A phenylalanine on a helix, with polar and charged residues close by, is the most distinctive residue of the site considered here. It belongs to a DUF4873 domain-containing protein from Streptomyces, and the binder is a nanobody of 116 residues.

Target sequence: MTSRYEGDAVLMAGRLQIPVEAHLVTVDPDGWRGSLRGVPTSRVFDLHDSDVLRLSMPDGQVRQVHMEQASHAHESEFTVVPVSGDGPPPFS

Starting nanobody: EVQLVESGGGLVQPGRSLTLSCAASGFSVGDYVMGWYRQAPGKQRELVAAIYGSSTNYADSVKGRFTISRDNAKNSIYLQMNSLRPEDTALYYCVALNLSTWILYWGQGTQVTVSS

The two are predicted to dock like this:
């Protein structure tokens, strides 16, 4: 079981699909967390509005994710979205 | 305190243009993700446009017709609405999102009515 993943993924907010670079780690004893890079900053309203956010991996695994606090925007076109998930990570 | 005050709404004929303004206080508009939502009677609120830095985003239904802009010196954002249609009729809200806290602030809204 790998303790981290760095690579492509798709963040899904309802019908909206956002290609991201996911940087994820497992959290003891259960769960996982990390950051999603490459989210256009103007799209964060769509993320805020979604009841459920999902992360789709290149191998077809899909997991629900939650946005975490402490996102920083520095007058940038893109922002890094901190995320977490419960239970099994979408990577191995 | 964060305050957002919309203006510029009104009754216009289809095909005409209207500019909405939102004056912000209690924060700098360049530090927040700014946007416009609208809500028609009996419908859910929907994001119309958003702006942060040079990044903009538009609902599909308004792309090519609406333009969001920001003026940091006036601490304001604008929504230029061209080629208005009856389905654009709604209460338009200015919104601000704090990326550090994820707190969303709303103005009181300005009514836009597109009718013959």
């Amino acid at each position: 079981m790998t303790s981290r993943y760095e690579g492509d993924a798709v963040l899904m907010a309802g019908r909206l699909q956002i290609p991201v670079e996911a940087h994820l780690v497992t959290v003891d004893p259960d769960g996982w967390r990390g950051s999603l890079r490459g989210v256009p900053t103007s799209r964060v309203f769509d993320l805020h509005d979604s009841d459920v956010l999902r992360l789709s991996m290149p191998d077809g695994q899909v997991r629900q994710v939650h946005m975490e606090q402490a996102s920083h925007a520095h007058e940038s076109e893109f922002t890094v979205v901190p995320v977490s998930g419960d239970g099994p990570p979408p990577f191995s | 305190e964060v305050q957002l005050v919309e203006s510029g709404g009104g009754l216009v004929q289809p095909g005409r243009s209207l500019t909405l303004s939102c004056a912000a206080s209690g924060f700098s508009v360049g530090d927040y993700v700014m946007g416009w939502y609208r809500q028609a009677p009996g419908k859910q609120r929907e994001l119309v446009a958003a702006i942060y830095g040079s990044s903009t985003n538009y609902a599909d239904s308004v792309k090519g017709r609406f333009t969001i802009s920001r003026d940091n010196a006036k601490n304001s954002i604008y929504l230029q609405m061209n080629s208005l249609r009856p389905e654009d009729t709604a209460l338009y809200y200015c919104v601000a999102l704090n990326l550090s806290t994820w707190i969303l602030y709303w103005g009181q809204g300005t009514q836009v009515t597109v009718s013959s």

All structures and binding outcomes described here come from computation, and none has been measured. Residues are numbered sequentially along each chain, not by an antibody scheme. Every replacement is in the nanobody, and each variant is compared with the working design, the best one so far.

## Variant 1: L104Y

Replacing L104 in CDR3 with tyrosine leaves predicted binding about the same. Neither the starting nanobody nor the variant can be placed reliably on the target, so contacts offer no explanation. The start remains the working design.

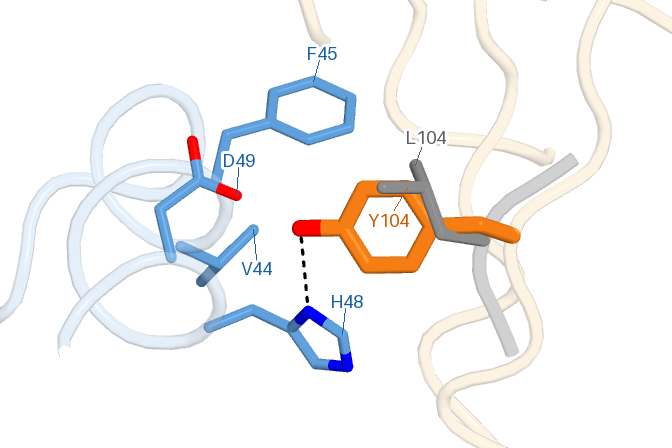
L104Y is shown with the old side chain in gray, the new one in orange, and target V44, F45, H48 and D49 in blue. Dashes in these pictures mark polar contacts in a single prediction; the text goes by what most predictions agree on, which may be fewer bonds.

## Variant 2: N57D

The CDR2 replacement N57D is expected to enhance affinity. The nanobody now takes a defined position, with D57 resting against target S42. Aspartate adds a negative charge at nearly the same size, but without a reliable earlier structure the cause of the gain is unclear. N57D is carried forward.

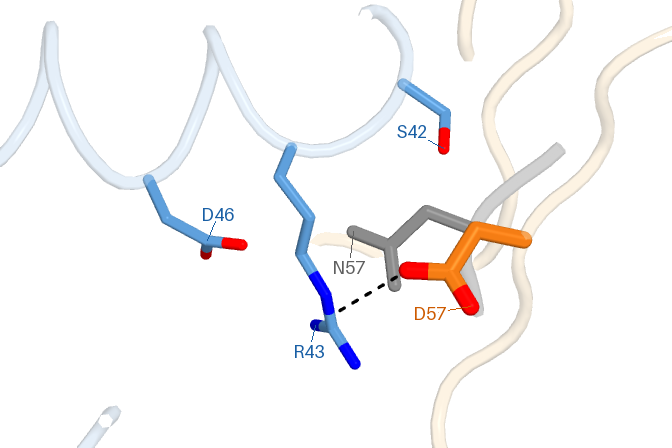
N57D appears with target S42, R43 and D46.

## Variant 3: Y52T, S55L, L99N, S100Y

With Y52T and S55L in CDR2 and L99N and S100Y in CDR3, predicted binding is weaker. In the working design, binder Y52 lies against target H74 and binder S55 against target E77, while the two CDR3 residues graze the target loop around A70 and S71. The variant has no dependable placement. Losing an aromatic ring and a leucine may remove useful packing, but no single replacement can be blamed, and none is kept.

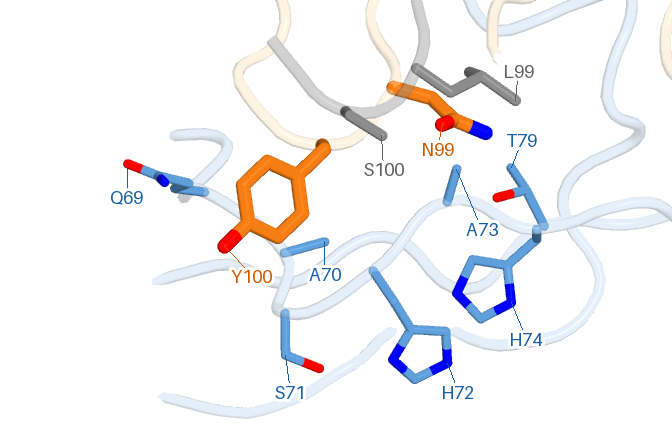
S100Y and L99N are shown with target Q69 to H74 and T79.

## Variant 4: S55N

S55N in CDR2 makes no appreciable difference to predicted affinity. Serine sits against target E77, whereas the longer asparagine only brushes target P40, T41, S42 and E77. A broader but looser fit seems an even trade, and serine stays.

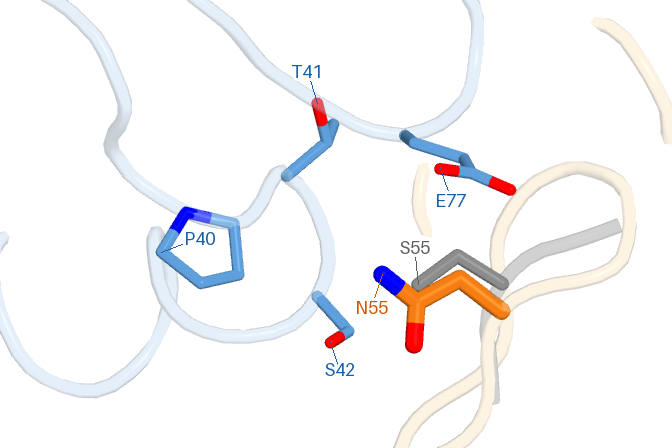
S55N is drawn with target P40, T41, S42 and E77.

## Variant 5: V33W, A50Y, Y52D

Combining V33W in CDR1 with A50Y and Y52D in CDR2 is predicted to destabilize the complex severely. Binder V33 and A50 both pack against target F45, and A50 also meets target S42. After the replacements, the nanobody has no clear position. Large rings plausibly crowd the space that the phenylalanine occupies, although aspartate also removes the ring that met target H74. The variant is set aside.

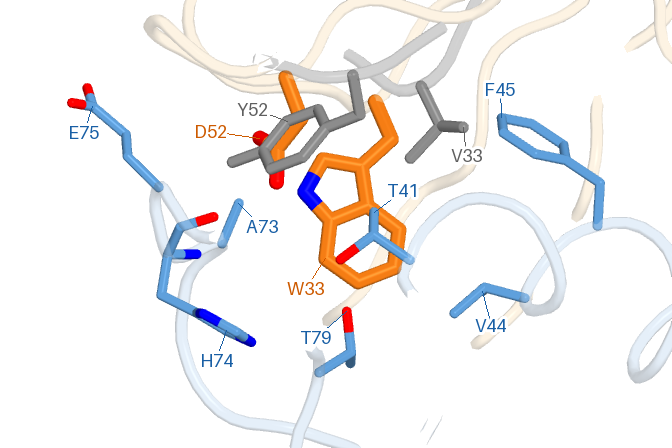
V33W and Y52D are shown with target T41, V44, F45 and A73 to E75.

## Variant 6: S54K

The variant carrying S54K in CDR2 is predicted to bind about as well as the working design. Neither serine nor lysine keeps a consistent contact with the target, so the added positive charge apparently finds no partner. S54 is retained.

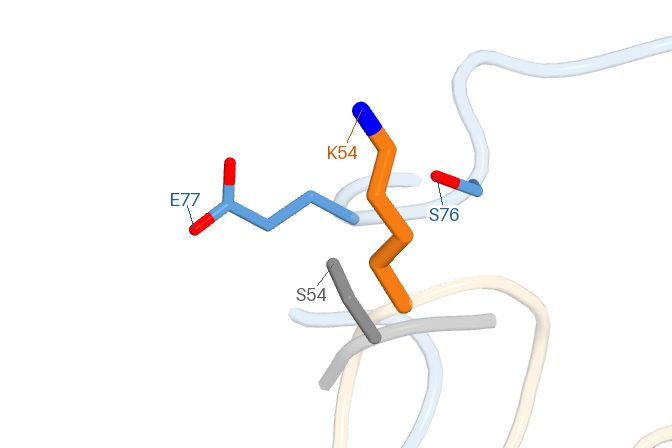
S54K appears with target S76 and E77.

## Variant 7: M34V, G35L, Y52S, W102K

M34V and G35L in CDR1, Y52S in CDR2 and W102K in CDR3 are together expected to reduce affinity greatly. Beforehand, binder M34 and G35 lightly touch target F45. Binder W102 packs against target V44, H48 and M67, and its backbone hydrogen bonds to that histidine. The variant cannot be positioned with confidence. Lysine is probably a poor match for this largely nonpolar patch, but added bulk at binder position 35 or loss of the Y52 ring could also contribute. Nothing is carried forward.

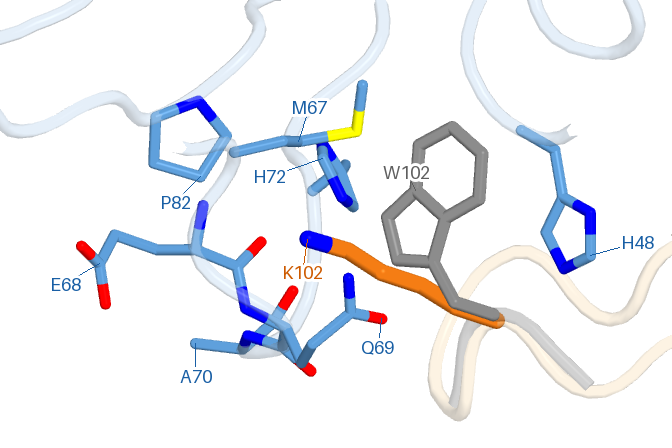
W102K, with the variant laid onto the earlier design's pose, is shown with target H48, M67 to A70, H72 and P82.

## Variant 8: Y52F, S100T, W102L

A nanobody with Y52F in CDR2 and S100T and W102L in CDR3 is predicted to bind worse. Its placement is uncertain, so only the old contacts can guide interpretation. Leucine is hydrophobic, yet may be too small to cover target V44, H48 and M67 as tryptophan does. The other replacements prevent a firm attribution, and the working design is unchanged.

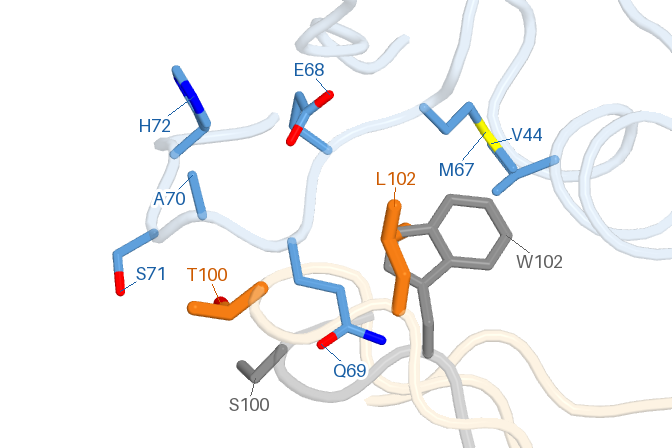
W102L and S100T are drawn with target V44 and M67 to H72.

## Variant 9: Y52F, T56I, D57N, S100V

With Y52F, T56I and D57N in CDR2 and S100V in CDR3, predicted binding is stronger. Binder F52 keeps the contact with target H74 and adds target T41. Binder I56 grazes target S42, where threonine made no steady contact, and binder V100 still only skims the target loop. The restored N57 keeps its packing against target S42 and now also packs against and hydrogen bonds to target R43.

Elsewhere, binder S55 gains hydrogen bonds to target S42 and framework Y37 meets target D49, while binder L97 leaves target H48. Because the set reverses the previously favorable N57D, either the value of asparagine depends on its neighbors or the other replacements outweigh its cost. All four enter the working design.

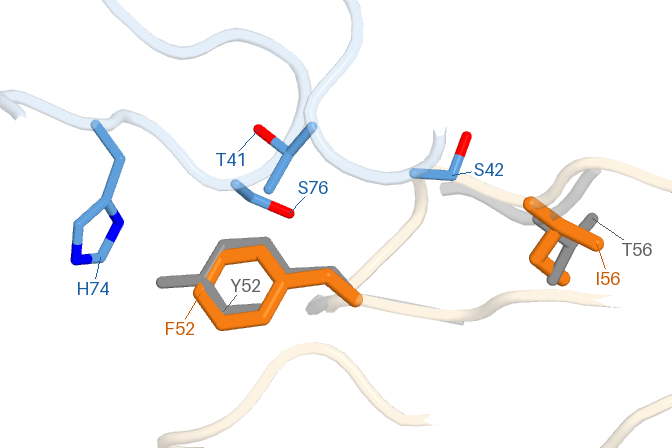
Y52F and T56I are shown with target T41, S42, H74 and S76.

## Variant 10: M34Y

M34Y in CDR1 is predicted to stabilize the complex. Tyrosine, like methionine, makes only glancing contact with target F45, and the differences appear in CDR3. Binder L97 regains target H48 as binder W102 stops packing against it, binder L99 meets target T41, and binder V100 forms a main-chain hydrogen bond with the backbone of target A70. The benefit therefore seems indirect, perhaps through the way CDR3 is supported. Y34 is kept.

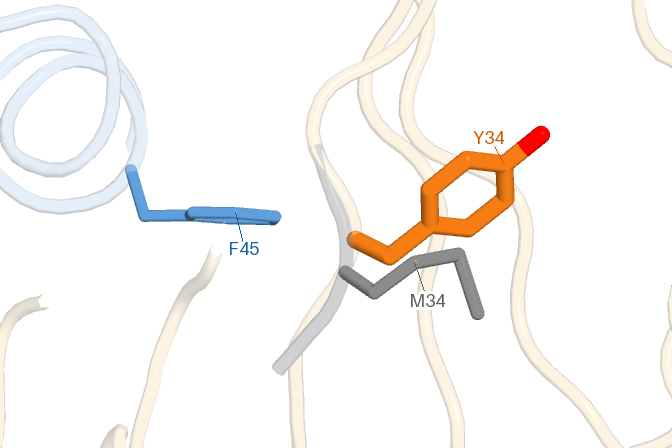
M34Y appears with target F45.

## Variant 11: I56S

Introducing I56S in CDR2 is expected to reduce affinity. Both side chains merely brush target S42, but neighboring binder S55 loses its hydrogen bond to the S42 backbone. A larger aliphatic residue may help hold this turn in a useful shape, so the effect need not involve direct contact. I56 stays.

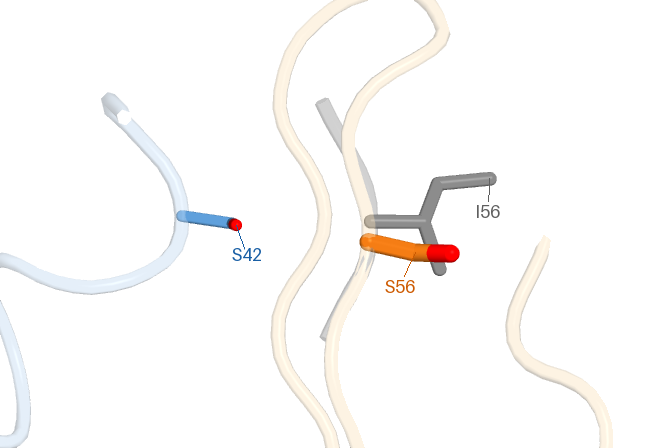
I56S is drawn with target S42.

## Variant 12: N57G, L99I, L104F

Predicted binding is much weaker with N57G in CDR2 and L99I and L104F in CDR3. Glycine gives up the packing and hydrogen bond to target R43 and scarcely reaches target S42. Binder residue 99 shifts from target T41 and V44 to A73, while binder F104 meets target F45 and H48 just as leucine did. Binder F52 gains packing against target H74. A loosened hold on the helix is a likely cause, though the replacements are not tested separately. None is kept.

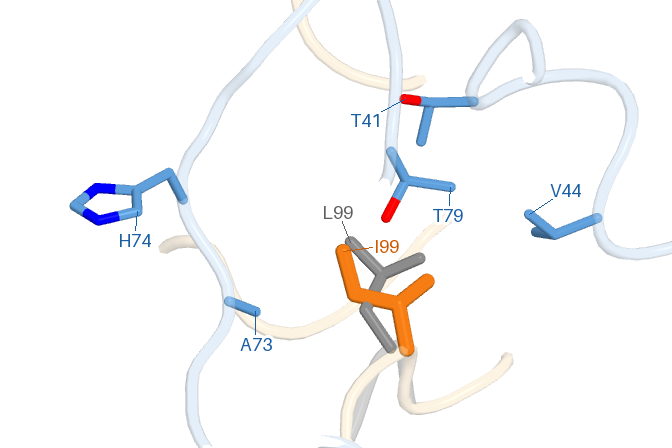
L99I is shown with target T41, V44, A73, H74 and T79.

## Variant 13: Y34M, S55D, V95A, W102L

The combination of Y34M in CDR1, S55D in CDR2, and V95A and W102L in CDR3 is predicted to bind worse. Binder D55 preserves the hydrogen bonds to target T41 and S42, and binder A95 still meets target F45. Binder L102 retains target M67 and the backbone bond to target H48, but lacks tryptophan's packing against target V44 and V81 and its hydrogen bond to the target E68 backbone.

The bond between binder V100 and target A70, which arrived with Y34, also disappears. Both lost aromatic residues may therefore contribute, and the working design stands.

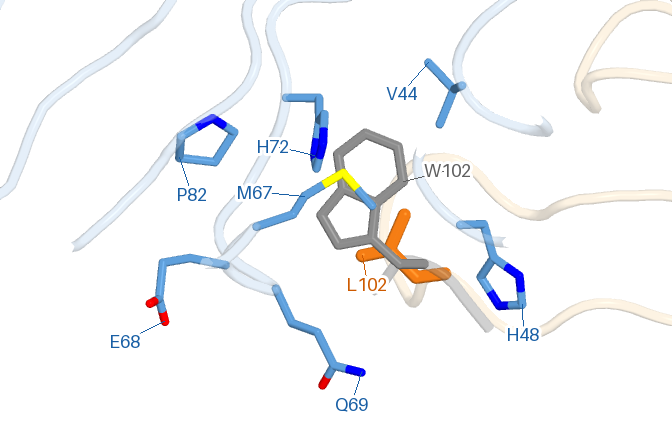
W102L appears with target V44, H48, M67 to Q69, H72 and P82.

## Variant 14: G30S

G30S in CDR1 leaves the predicted stability of the complex essentially unchanged. Glycine skims target A73, H74 and E75, while serine settles against E75. This firmer contact seems to add little, and G30 remains.

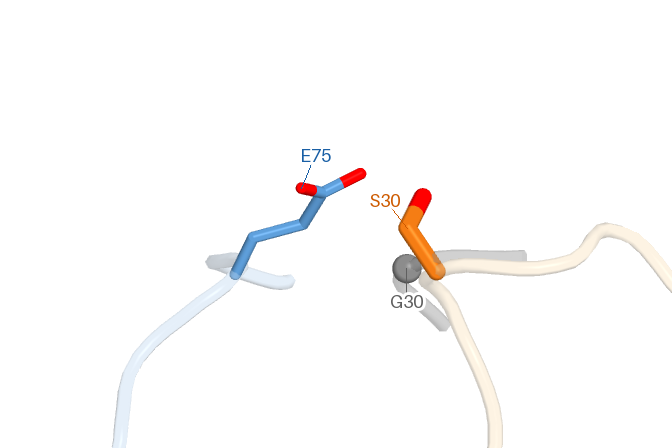
G30S is drawn with target E75.

## Variant 15: S55G, I56L, L97G

S55G and I56L in CDR2, together with L97G in CDR3, are expected to enhance affinity. Binder residue 55 gives up its hydrogen bonds to target T41 and S42, but the backbones of binder G55 and S54 now bond to target E77, and binder N57 bonds to the target S42 backbone. Binder L56 grazes target S42 as isoleucine did. Glycine's conformational freedom may let the CDR2 turn present its backbone to the glutamate.

Meanwhile, L97G trades packing against target V44, F45 and H48 for a faint touch on F45, and binder W102 loses its backbone bond to target H48. The contacts do not show why these losses are tolerated. All three replacements are carried forward.

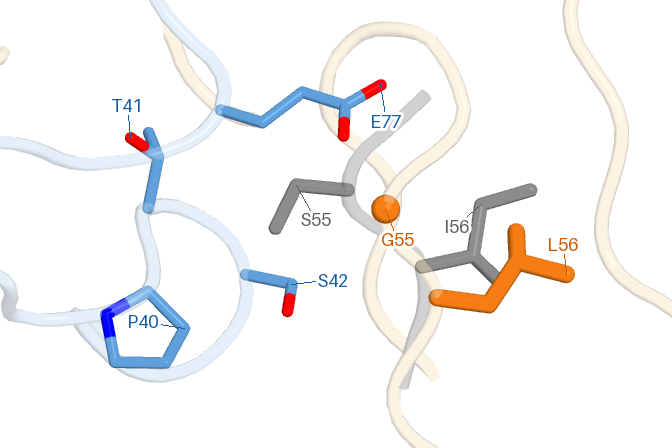
S55G and I56L are shown with target P40, T41, S42 and E77.

## Variant 16: F52Y

With F52Y in CDR2, the nanobody is predicted to bind better. Both rings lie against target T41, E75 and S76. The hydroxyl may suit these polar surroundings, although no new hydrogen bond appears to explain the gain. Y52 joins the working design, illustrating that a replacement inherited from a successful set is worth testing alone.

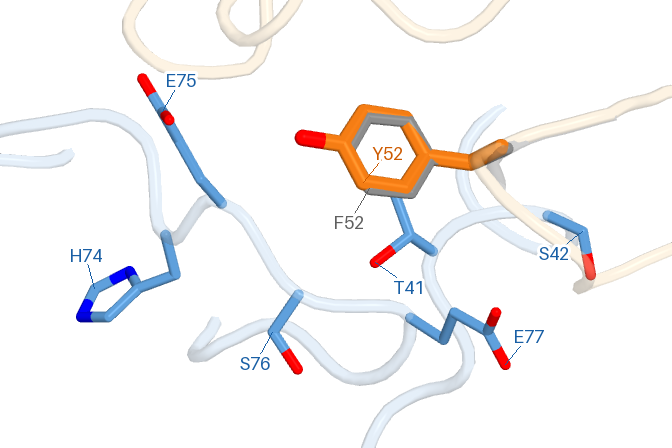
F52Y appears with target T41, S42 and H74 to E77.

## Variant 17: V33L

V33L in CDR1 is predicted to destabilize the complex. Leucine meets target T41, V44 and F45 just as valine does, but binder A50 loses its packing against target S42, and binder L99 against target A73. The longer side chain may hold the surfaces slightly apart, in keeping with the result for the set containing V33W. Valine is retained.

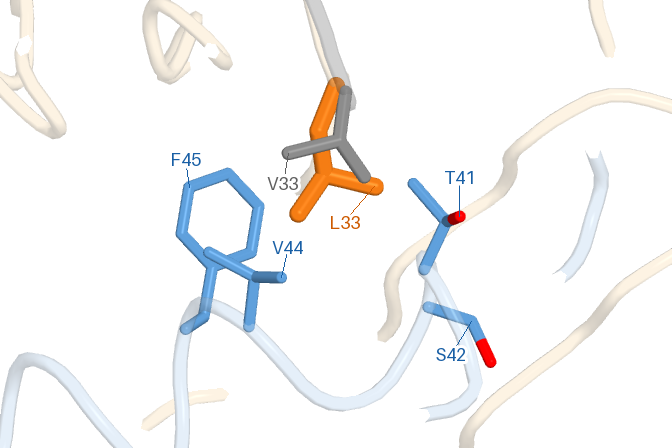
V33L is drawn with target T41, S42, V44 and F45.

## What the target wants

The best design overall is variant 16, whose predicted binding is far stronger than that of the start and whose interface is modelled with confidence. It carries M34Y, S55G, T56L, L97G and S100V, with positions 52 and 57 back at their starting residues.

Final nanobody: EVQLVESGGGLVQPGRSLTLSCAASGFSVGDYVYGWYRQAPGKQRELVAAIYGSGLNYADSVKGRFTISRDNAKNSIYLQMNSLRPEDTALYYCVAGNLVTWILYWGQGTQVTVSS

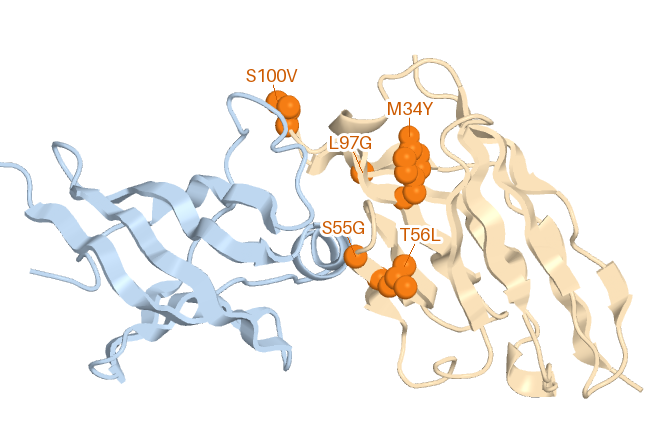
The whole final complex is shown with the target in pale blue, the binder in pale orange, and side chains that differ from the start as orange spheres.

The predictions favor a binder that surrounds target F45 with nonpolar surface, supplied here by V33, Y37, L47, A50, V95 and L104, with Y37 also hydrogen bonding to target D49. In CDR3, they favor tryptophan at 102, which covers target V44, M67 and V81 and bonds to the E68 backbone. Aliphatic binder residues at 99 and 100 lie along the target loop at A73, apparently helped by tyrosine at 34.

In CDR2, the favored arrangement has tyrosine at 52, small residues at 54 and 55 whose backbones can reach target E77, and a large aliphatic residue at 56. Asparagine at 57 then hydrogen bonds to target S42, R43 and D46.

The predictions argue against enlarging binder V33 or placing serine at 56. With less certainty, because these replacements occur only in combination, they also disfavor bulk at binder positions 35 and 50, a nonaromatic residue at 52, glycine at 57, and leucine or lysine in place of W102.